The surface that this nanobody covered was a largely acidic patch, made of a short stretch of helix, parts of neighbouring strands and the loops around them. It belonged to a PRC-barrel domain-containing protein from Aureimonas.

The target sequence was: MHRMILAATSALLLSGAAVQAQQAAAVEVNENVMLMPWNKSVDAIEGAKVLKSGDGVELGEVEAVLGTDANTPVALVVDFKGTTTGFTGSKVIPIDRFSPDGNRLTLTTSAAEIASFPEYAG

The starting nanobody was: QVQLVETGGGLVQPGGSLRLSCTASGFTFENKDMNWVRQAPGKGLEWLSSINHDGSTTTYADSVKGRFTISRDNAKNTLYLQMNSLQPDDTAVYFCARARGRLNPDDLSHWGQGTQVTVSS

This is the structural model for those sequences.
Amino acid sequence: MHRMILAATSALLLSGAAVQAQQAAAVEVNENVMLMPWNKSVDAIEGAKVLKSGDGVELGEVEAVLGTDANTPVALVVDFKGTTTGFTGSKVIPIDRFSPDGNRLTLTTSAAEIASFPEYAG
Amino acid sequence: QVQLVETGGGLVQPGGSLRLSCTASGFTFENKDMNWVRQAPGKGLEWLSSINHDGSTTTYADSVKGRFTISRDNAKNTLYLQMNSLQPDDTAVYFCARARGRLNPDDLSHWGQGTQVTVSS
């Protein structure tokens, strides 16, 4: 069953990046779709560990890859462990905040920006 | 191409033990939760056990709890099921399987071909 989550968000007045990620990323992307230029499939990304840029502390894992449709990835859902201050919950984060690191991903953002990203409803 | 290959099945007497292996290829094994499922002759699929990506969380169906142990070796891309105190009712084809992602374990999308376990009475 294809699930489309169109979140009506009050965040339109607060953060353009957070609102754009939520509005653009409503559909789970098919597992065989490639994320270029990473040359990795959605399947390769799902479940990958997410490390904090700079110190390499494990923040959490990729829960899902979301897109504007099933073939157009725009955001990752990260399920944070909650062991690093400000990196909590299950958040929808634009793909451009990540870089590949072998079988893992590195996340470059601040705790404040993480707080502004929408929570993933599943 | 995702492949899961089960081995270690065979004939065993009641009370005996077997260790099943499932070798994974074509995907990043250490990023995926894994499952064991069985199908007894003429019956439906029965979920038995799950293990999360790093092995820190395991769950079991009541029918096998205390007798079966799921484990994984991510360096070898291998999932295991240790089965102890086997009884004739454990006779089945045993499959390893994975969900598409990590957060939907009830949606098992990739399966091995299975290995036969027969417990003779």
């Amino acid at each position: 069953m294809h699930r489309m989550i169109l979140a009506a968000t009050s965040a339109l007045l607060l953060s353009g990046a957070a609102v754009q990620a939520q509005q653009a990323a409503a559909v789970e992307v098919n597992e065989n779709v490639m994320l270029m230029p990473w040359n990795k499939s959605v399947d390769a990304i799902e479940g990958a560990k997410v490390l904090k840029s700079g110190d390499g502390v494990e923040l959490g894992e990729v829960e899902a890859v979301l897109g504007t449709d099933a073939n157009t990835p725009v955001a990752l859902v990260v399920d944070f462990k909650g062991t690093t201050t400000g990196f909590t919950g299950s958040k929808v984060i634009p793909i451009d905040r990540f870089s590949p690191d072998g079988n893992r991903l590195t996340l470059t953002t601040s705790a404040a920006e993480i707080a502004s990203f929408p929570e993933y409803a599943g | 191409q995702v492949q899961l290959v089960e081995t270690g099945g065979g004939l065993v007497q009641p009370g005996g033990s077997l260790r099943l292996s499932c070798t994974a290829s074509g995907f990043t094994f250490e990023n995926k939760d894994m499952n064991w499922v069985r199908q007894a002759p003429g019956k439906g699929l029965e979920w038995l056990s799950s293990i999360n990506h790093d092995g820190s969380t395991t769950t079991y169906a009541d029918s096998v709890k205390g007798r079966f142990t799921i484990s994984r070796d991510n360096a070898k891309n291998t999932l295991y099921l240790q089965m102890n105190s086997l009884q004739p009712d454990d006779t089945a084809v045993y499959f390893c399987a994975r969900a598409r992602g990590r957060l939907n374990p009830d949606d098992l999308s990739h399966w091995g071909q299975g290995t036969q376990v027969t417990v003779s009475s």

All structures and binding outcomes here were computed, and none was measured. Residues are numbered sequentially along each chain, without an antibody numbering scheme. Each variant was made from, and compared with, the template, meaning the best design up to that point. Every swap was in the binder.

The first variant combined p.Arg100Asn and p.His110Lys in CDR3, the third binding loop. Arg100 had formed a salt bridge with target Glu46, hydrogen-bonded to the backbone of target Val29 and rested against target Asn30 and Glu31. His110 had hydrogen-bonded to that same Glu31. The pair was predicted to bind worse, and the model could not place it reliably. Asparagine lacks arginine's reach and charge, a plausible cause, although either swap could have been responsible.

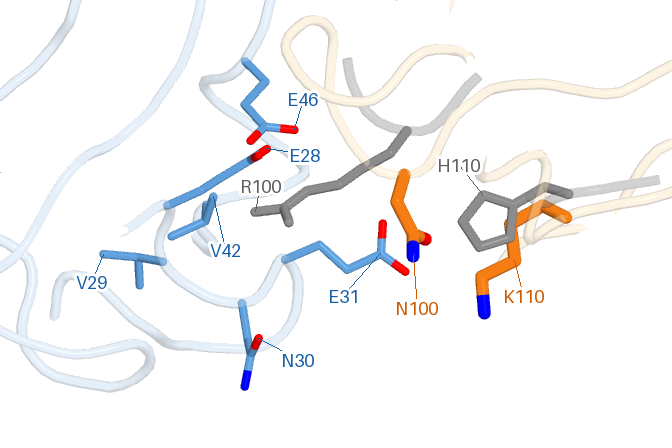
The swaps p.Arg100Asn and p.His110Lys near target Val29, Glu31 and Glu46, with old side chains in gray, new ones in orange and target residues in blue. Only one of the repeated predictions is pictured each time, with dashes for its possible hydrogen bonds; a bond that most other predictions lack is treated as absent in the text.

Next, p.Arg100Tyr and p.Gly101Tyr put adjacent aromatic rings into CDR3, replacing the arginine that paired with target Glu46 and a glycine that only grazed it. The result was a large predicted loss. No dependable binding arrangement emerged. Both the missing charge and crowding where glycine had been may have contributed.

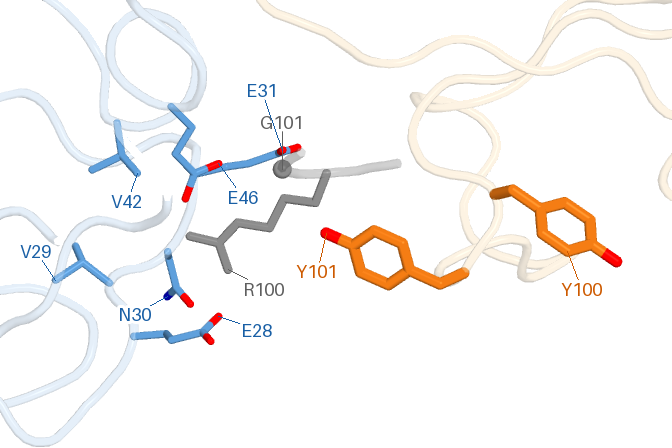
The swaps p.Arg100Tyr and p.Gly101Tyr, laid onto the template's pose, beside target Glu28, Glu31 and Glu46.

In CDR1, p.Thr28Tyr came with p.Asn31Asp. Thr28 had leaned on target Asn103, while Asn31 had hydrogen-bonded to that residue's backbone and lain against target Gly47 and Ala48. By the model, this variant was less likely to bind. Its position on the target was uncertain. An acidic surface might repel the aspartate, but the bulk of the tyrosine could also have been at fault.

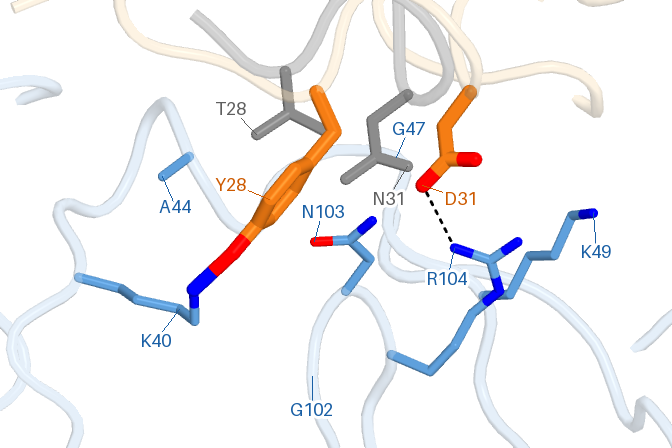
The swaps p.Thr28Tyr and p.Asn31Asp with target Ala44, Gly47 and Asn103.

The swap p.Arg102Lys changed a CDR3 residue that had made a salt bridge with target Glu61, on a strand. It was predicted to be tolerated, ranking about level with the template, which was retained. The lysine held no lasting contact with the target. This suggested that a positive charge in the vicinity mattered more than that particular bridge.

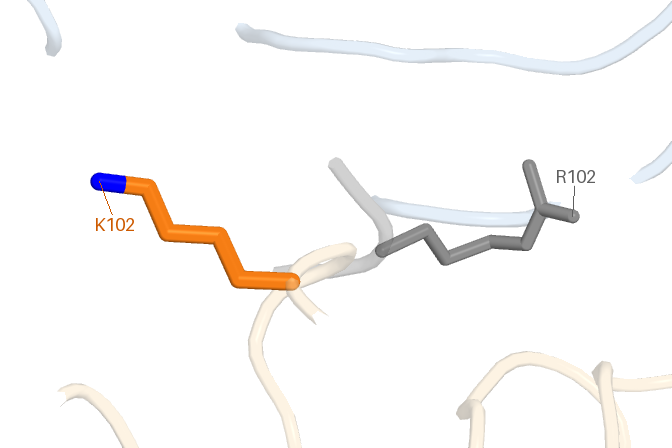
The swap p.Arg102Lys, with the old binder laid onto the new pose and no target residue near enough to draw.

On its own, p.His110Asn replaced the CDR3 histidine that had hydrogen-bonded to target Glu31. It was predicted to be damaging, and no trustworthy complex was obtained. Asparagine can also donate hydrogen bonds, so the length or shape of the histidine may have counted beyond simple polarity.

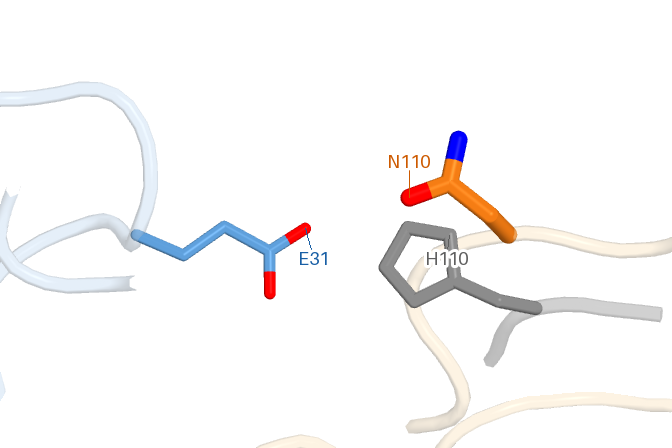
The swap p.His110Asn beside target Glu31.

With p.Thr28Ile, the CDR1 threonine lying against target Asn103 became a slightly larger, nonpolar residue. The variant was predicted to bind better and became the template. Ile28 still touched target Asn103 and also reached Ala44 in the target's helix. Nearby, binder Glu30 gained a hydrogen bond to target Asn103, while binder Asn31 lost its bond to that residue's backbone. The added hydrophobic contact with the alanine's methyl group was a likely source of the gain.

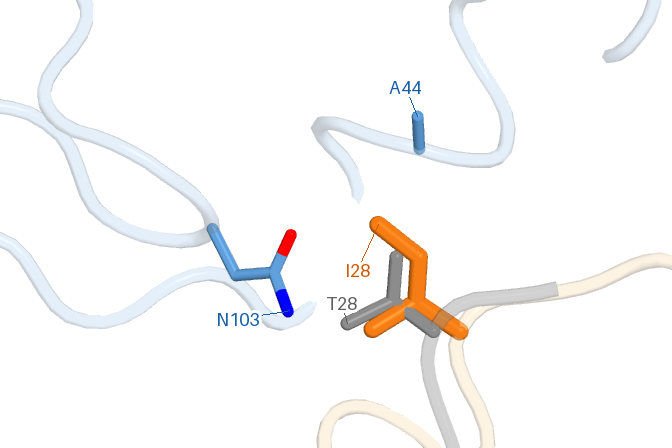
The swap p.Thr28Ile with target Ala44 and Asn103.

Then came p.Asn31Phe. In the Ile28 template, Asn31 had hydrogen-bonded to the backbone of target Ala44 and touched target Gly47. The swap was predicted to be advantageous and was carried forward. The ring spread across target Ala44, Gly47, Ala48 and Asn103. In exchange, binder Ile28 and Glu30 lost their contacts with target Asn103, and binder His53 eased away from target Glu61. Glycine and alanine leave the backbone accessible, and covering such a patch with a flat ring apparently outweighed those losses.

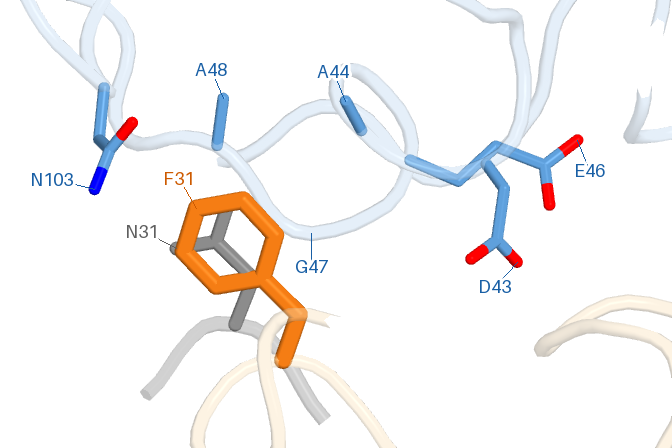
The swap p.Asn31Phe with target Ala44, Gly47, Ala48 and Asn103.

The swap p.Phe31Tyr added a hydroxyl to the ring that had covered this glycine and alanine patch. It gave a predicted loss. Tyr31 lay against target Glu46, Gly47 and Ala48 and hydrogen-bonded to the backbone of target Asn103, but no longer covered target Ala44. Accommodating the hydroxyl probably shifted the ring. A new hydrogen bond need not pay for disturbed packing, because its partners must first give up bonds to water.

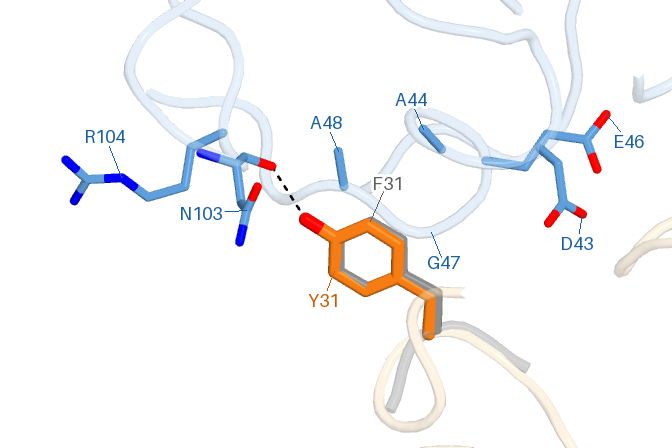
The swap p.Phe31Tyr with target Ala44, Glu46, Gly47, Ala48 and Asn103.

Back in CDR3, p.Arg102Trp replaced an arginine that had bridged to target Glu61 and, in this template, also rested on target Glu63. The variant was predicted to bind far worse, and the model found no convincing placement for it. Unlike the tolerated lysine, tryptophan offered these glutamates no positive charge, and its rigid bulk may have added to the cost.

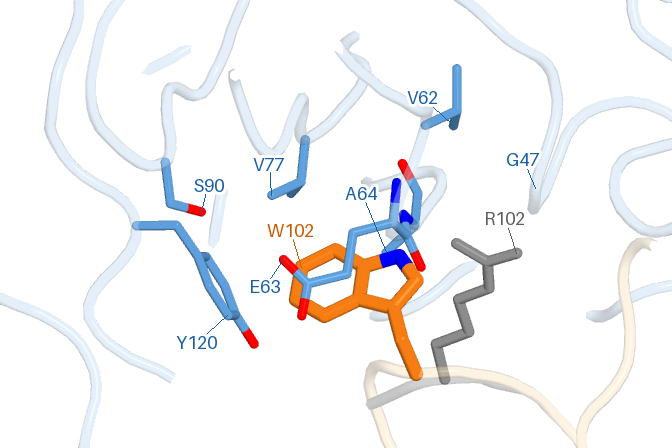
The swap p.Arg102Trp, laid onto the template's pose, near target Val62, Glu63, Ala64 and Tyr120.

Together, p.Arg100His and p.His110Arg made two CDR3 side chains trade places. Arg100 by now had salt bridges to target Glu28 and Glu46 as well as its bond to the target's Val29 backbone, and His110 had bonded to and pressed against target Glu31. The exchange was predicted to be severely damaging. It left no reliable structure to inspect. The composition was unchanged, so the placement of these side chains seemed to matter, though the blame could not be divided between them.

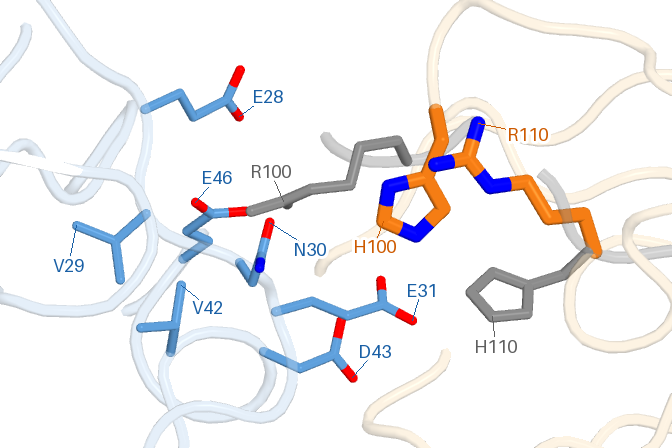
The swaps p.Arg100His and p.His110Arg, laid onto the template's pose, with target Glu28, Glu31 and Glu46.

Another variant joined p.Phe31Gly in CDR1 to p.Arg100Tyr in CDR3. Phe31 had covered the patch around target Gly47, and Arg100 had engaged target Glu28 and Glu46. The model judged it much less likely to bind and could not settle on a complex. A nonpolar contact and a charged one had been removed at once, and either loss might have accounted for much of the drop.

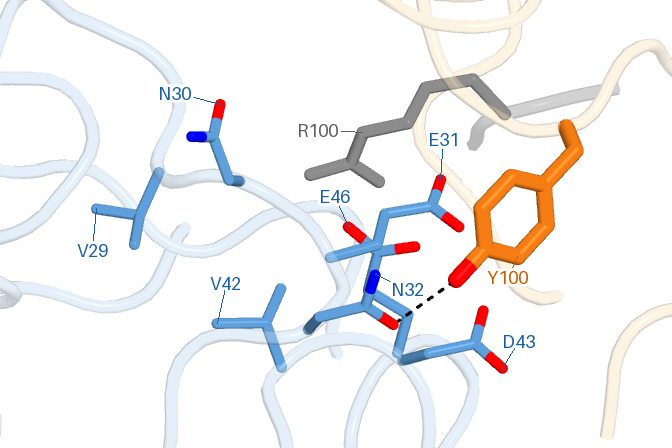
The swap p.Arg100Tyr with target Val29, Asn30, Glu31 and Glu46.

The single swap p.Arg100Glu reversed the charge of the side chain that had sat among target Glu28, Glu31 and Glu46. A large predicted loss followed. Although the new contacts could not be determined, repulsion between carboxylates was the natural reading. This variant isolated position 100, and it agreed with the paired variants, all of which had fared worse when the arginine was missing.

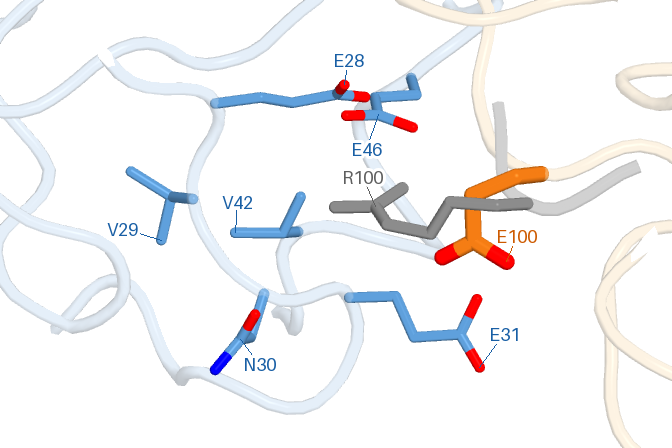
The swap p.Arg100Glu, laid onto the template's pose, among target Glu28, Glu31 and Glu46.

Further along CDR3, p.Leu103Phe altered a leucine that had nestled against target Glu28, Glu63, Ala64 and Tyr120. Binding was predicted to be much worse. The phenylalanine kept no consistent contact with the target. The site presumably suited a compact, branched side chain and could not seat a broader ring, even a similarly hydrophobic one.

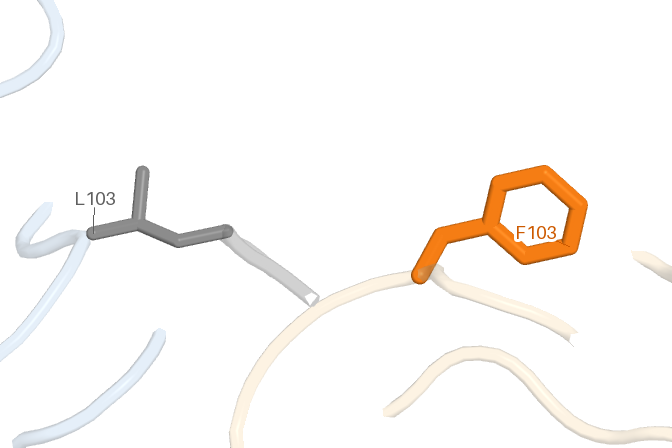
The swap p.Leu103Phe, with the old binder laid onto the new pose and no target residue within drawing range.

The swaps p.Phe27Tyr in CDR1 and p.Asn52Arg in CDR2 were made together. Phe27 had only brushed target Asp43, and Asn52 had had no regular partner on the target. This was a predicted gain, and both swaps entered the template alongside Ile28 and Phe31. Tyr27 still only skimmed target Asp43, and Arg52 made no persistent contact, so the contacts did not explain the result. Extra positive charge near an acidic target might have helped, but neither swap could be credited alone.

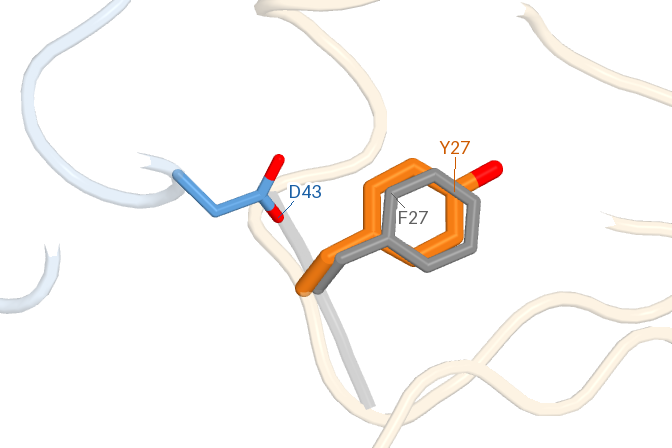
The swap p.Phe27Tyr beside target Asp43.

On this template, p.Phe31Trp enlarged the CDR1 ring that had lain over target Ala44, Gly47, Ala48 and Asn103. It was predicted to be highly damaging. Trp31 touched target Ile45, Gly47, Ala48 and Asn103, but neither it nor binder Ile28 now rested on target Ala44. The larger ring probably disturbed the fit of CDR1 against the helix.

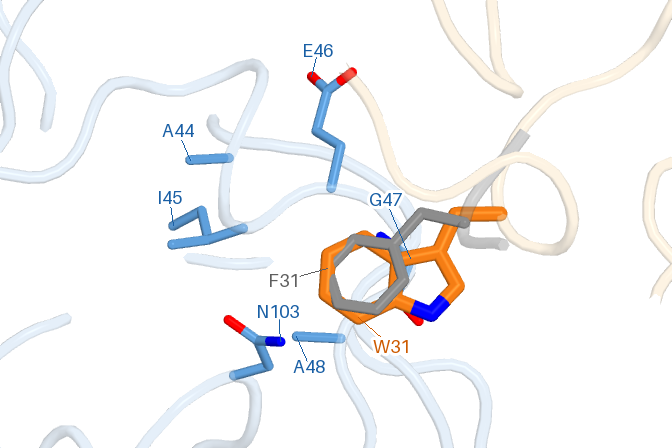
The swap p.Phe31Trp with target Ala44, Ile45, Gly47, Ala48 and Asn103.

The swap p.Phe31Asn put the starting residue back in place of the ring covering that same patch. The variant was predicted to bind worse. Asn31 touched only target Gly47. Binder Ile28 regained target Asn103 and binder His53 hydrogen-bonded to target Glu61, but binder Arg100 lost its packing against target Glu28 and its salt bridge to target Glu46. Beyond its own contacts, the phenylalanine may therefore have helped to position CDR3.

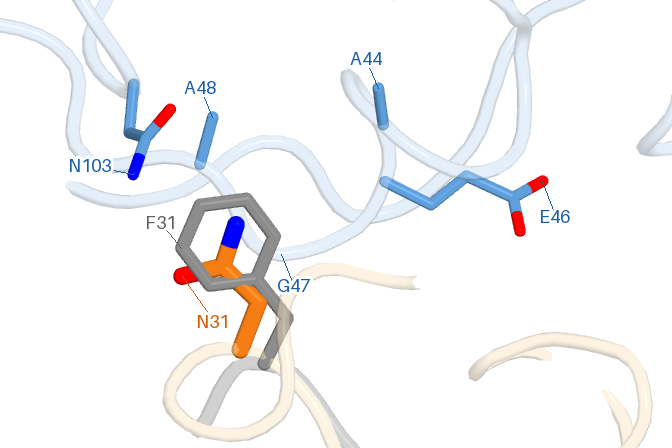
The swap p.Phe31Asn with target Ala44, Gly47, Ala48 and Asn103.

With p.Arg102Asn, a short neutral amide replaced the CDR3 arginine that had paired with target Glu61 and lain along target Glu63. By the model, binding became far less likely. Asn102 found no stable partner, and target Glu61 instead formed a salt bridge with binder Arg52 and a hydrogen bond with binder His53. Since lysine had been tolerated on an earlier template, while large and small neutral residues both fared poorly, this position appeared to need a long, positive side chain.

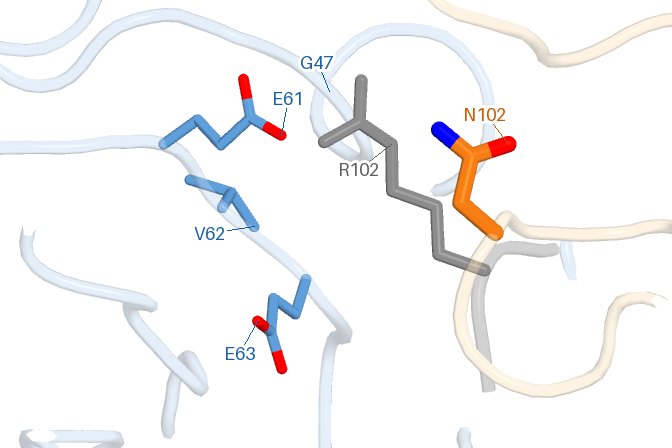
The swap p.Arg102Asn with target Glu61, Val62 and Glu63.

In CDR2, p.His53Lys replaced a histidine that had made only glancing contact with target Glu61. The outcome was a large predicted loss. Yet Lys53 formed a salt bridge with that glutamate and hydrogen-bonded to the backbone of target Gly47, so the contacts offered no explanation. The cost of stripping water from the lysine was one possibility, as was competition with binder Arg102.

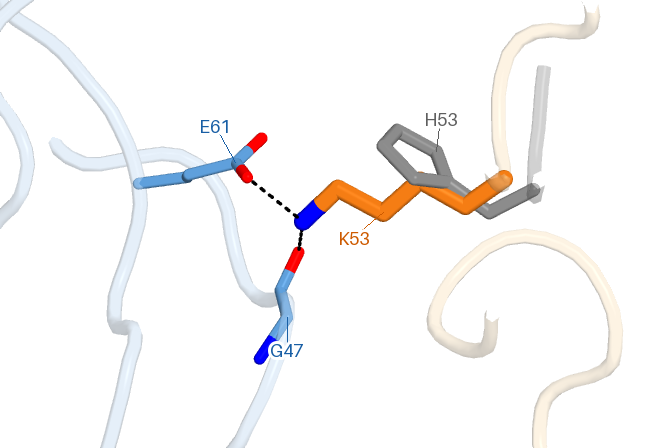
The swap p.His53Lys with target Gly47 and Glu61.

The best design overall carried p.Phe27Tyr, p.Thr28Ile, p.Asn31Phe and p.Asn52Arg. It was predicted to bind far better than the start, and its interface was modelled with confidence.

Its sequence was: QVQLVETGGGLVQPGGSLRLSCTASGYIFEFKDMNWVRQAPGKGLEWLSSIRHDGSTTTYADSVKGRFTISRDNAKNTLYLQMNSLQPDDTAVYFCARARGRLNPDDLSHWGQGTQVTVSS

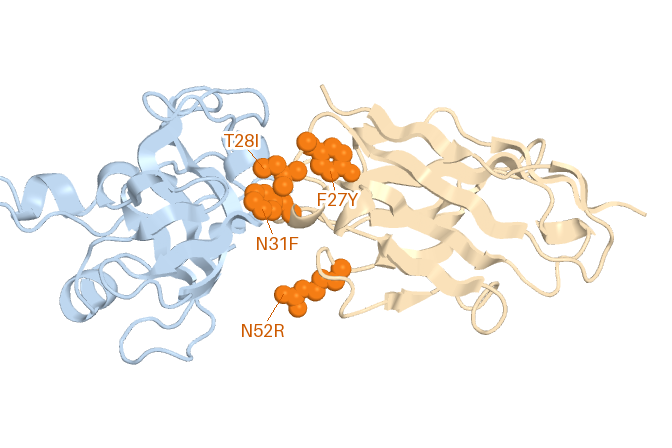
The whole final complex, with the target in pale blue, the binder in pale orange and the side chains that differ from the start as orange spheres.

Against this target, the predictions favored well-placed positive charges combined with closely fitting nonpolar side chains. In the binder's CDR3, they favored arginine at 100 to reach target Glu28 and Glu46, arginine or lysine at 102 near target Glu61, and histidine at 110 against target Glu31. Binder Lys32 and Arg98 both bridged to target Asp43, and Arg98 also to target Glu31, though neither was varied. For packing, the preferred binder residues were isoleucine at 28 on target Ala44, phenylalanine at 31 over the glycine and alanine patch, and leucine at 103 against target Ala64 and Tyr120. Binder Tyr27 and Arg52 were supported only as a pair.

The predictions argued against losing the binder's positive charge at 100 or 102, and against asparagine at 110, phenylalanine at 103, or a larger or more polar residue at 31. They also disfavored lysine at 53: even on this acidic surface, an added salt bridge did not guarantee a predicted gain.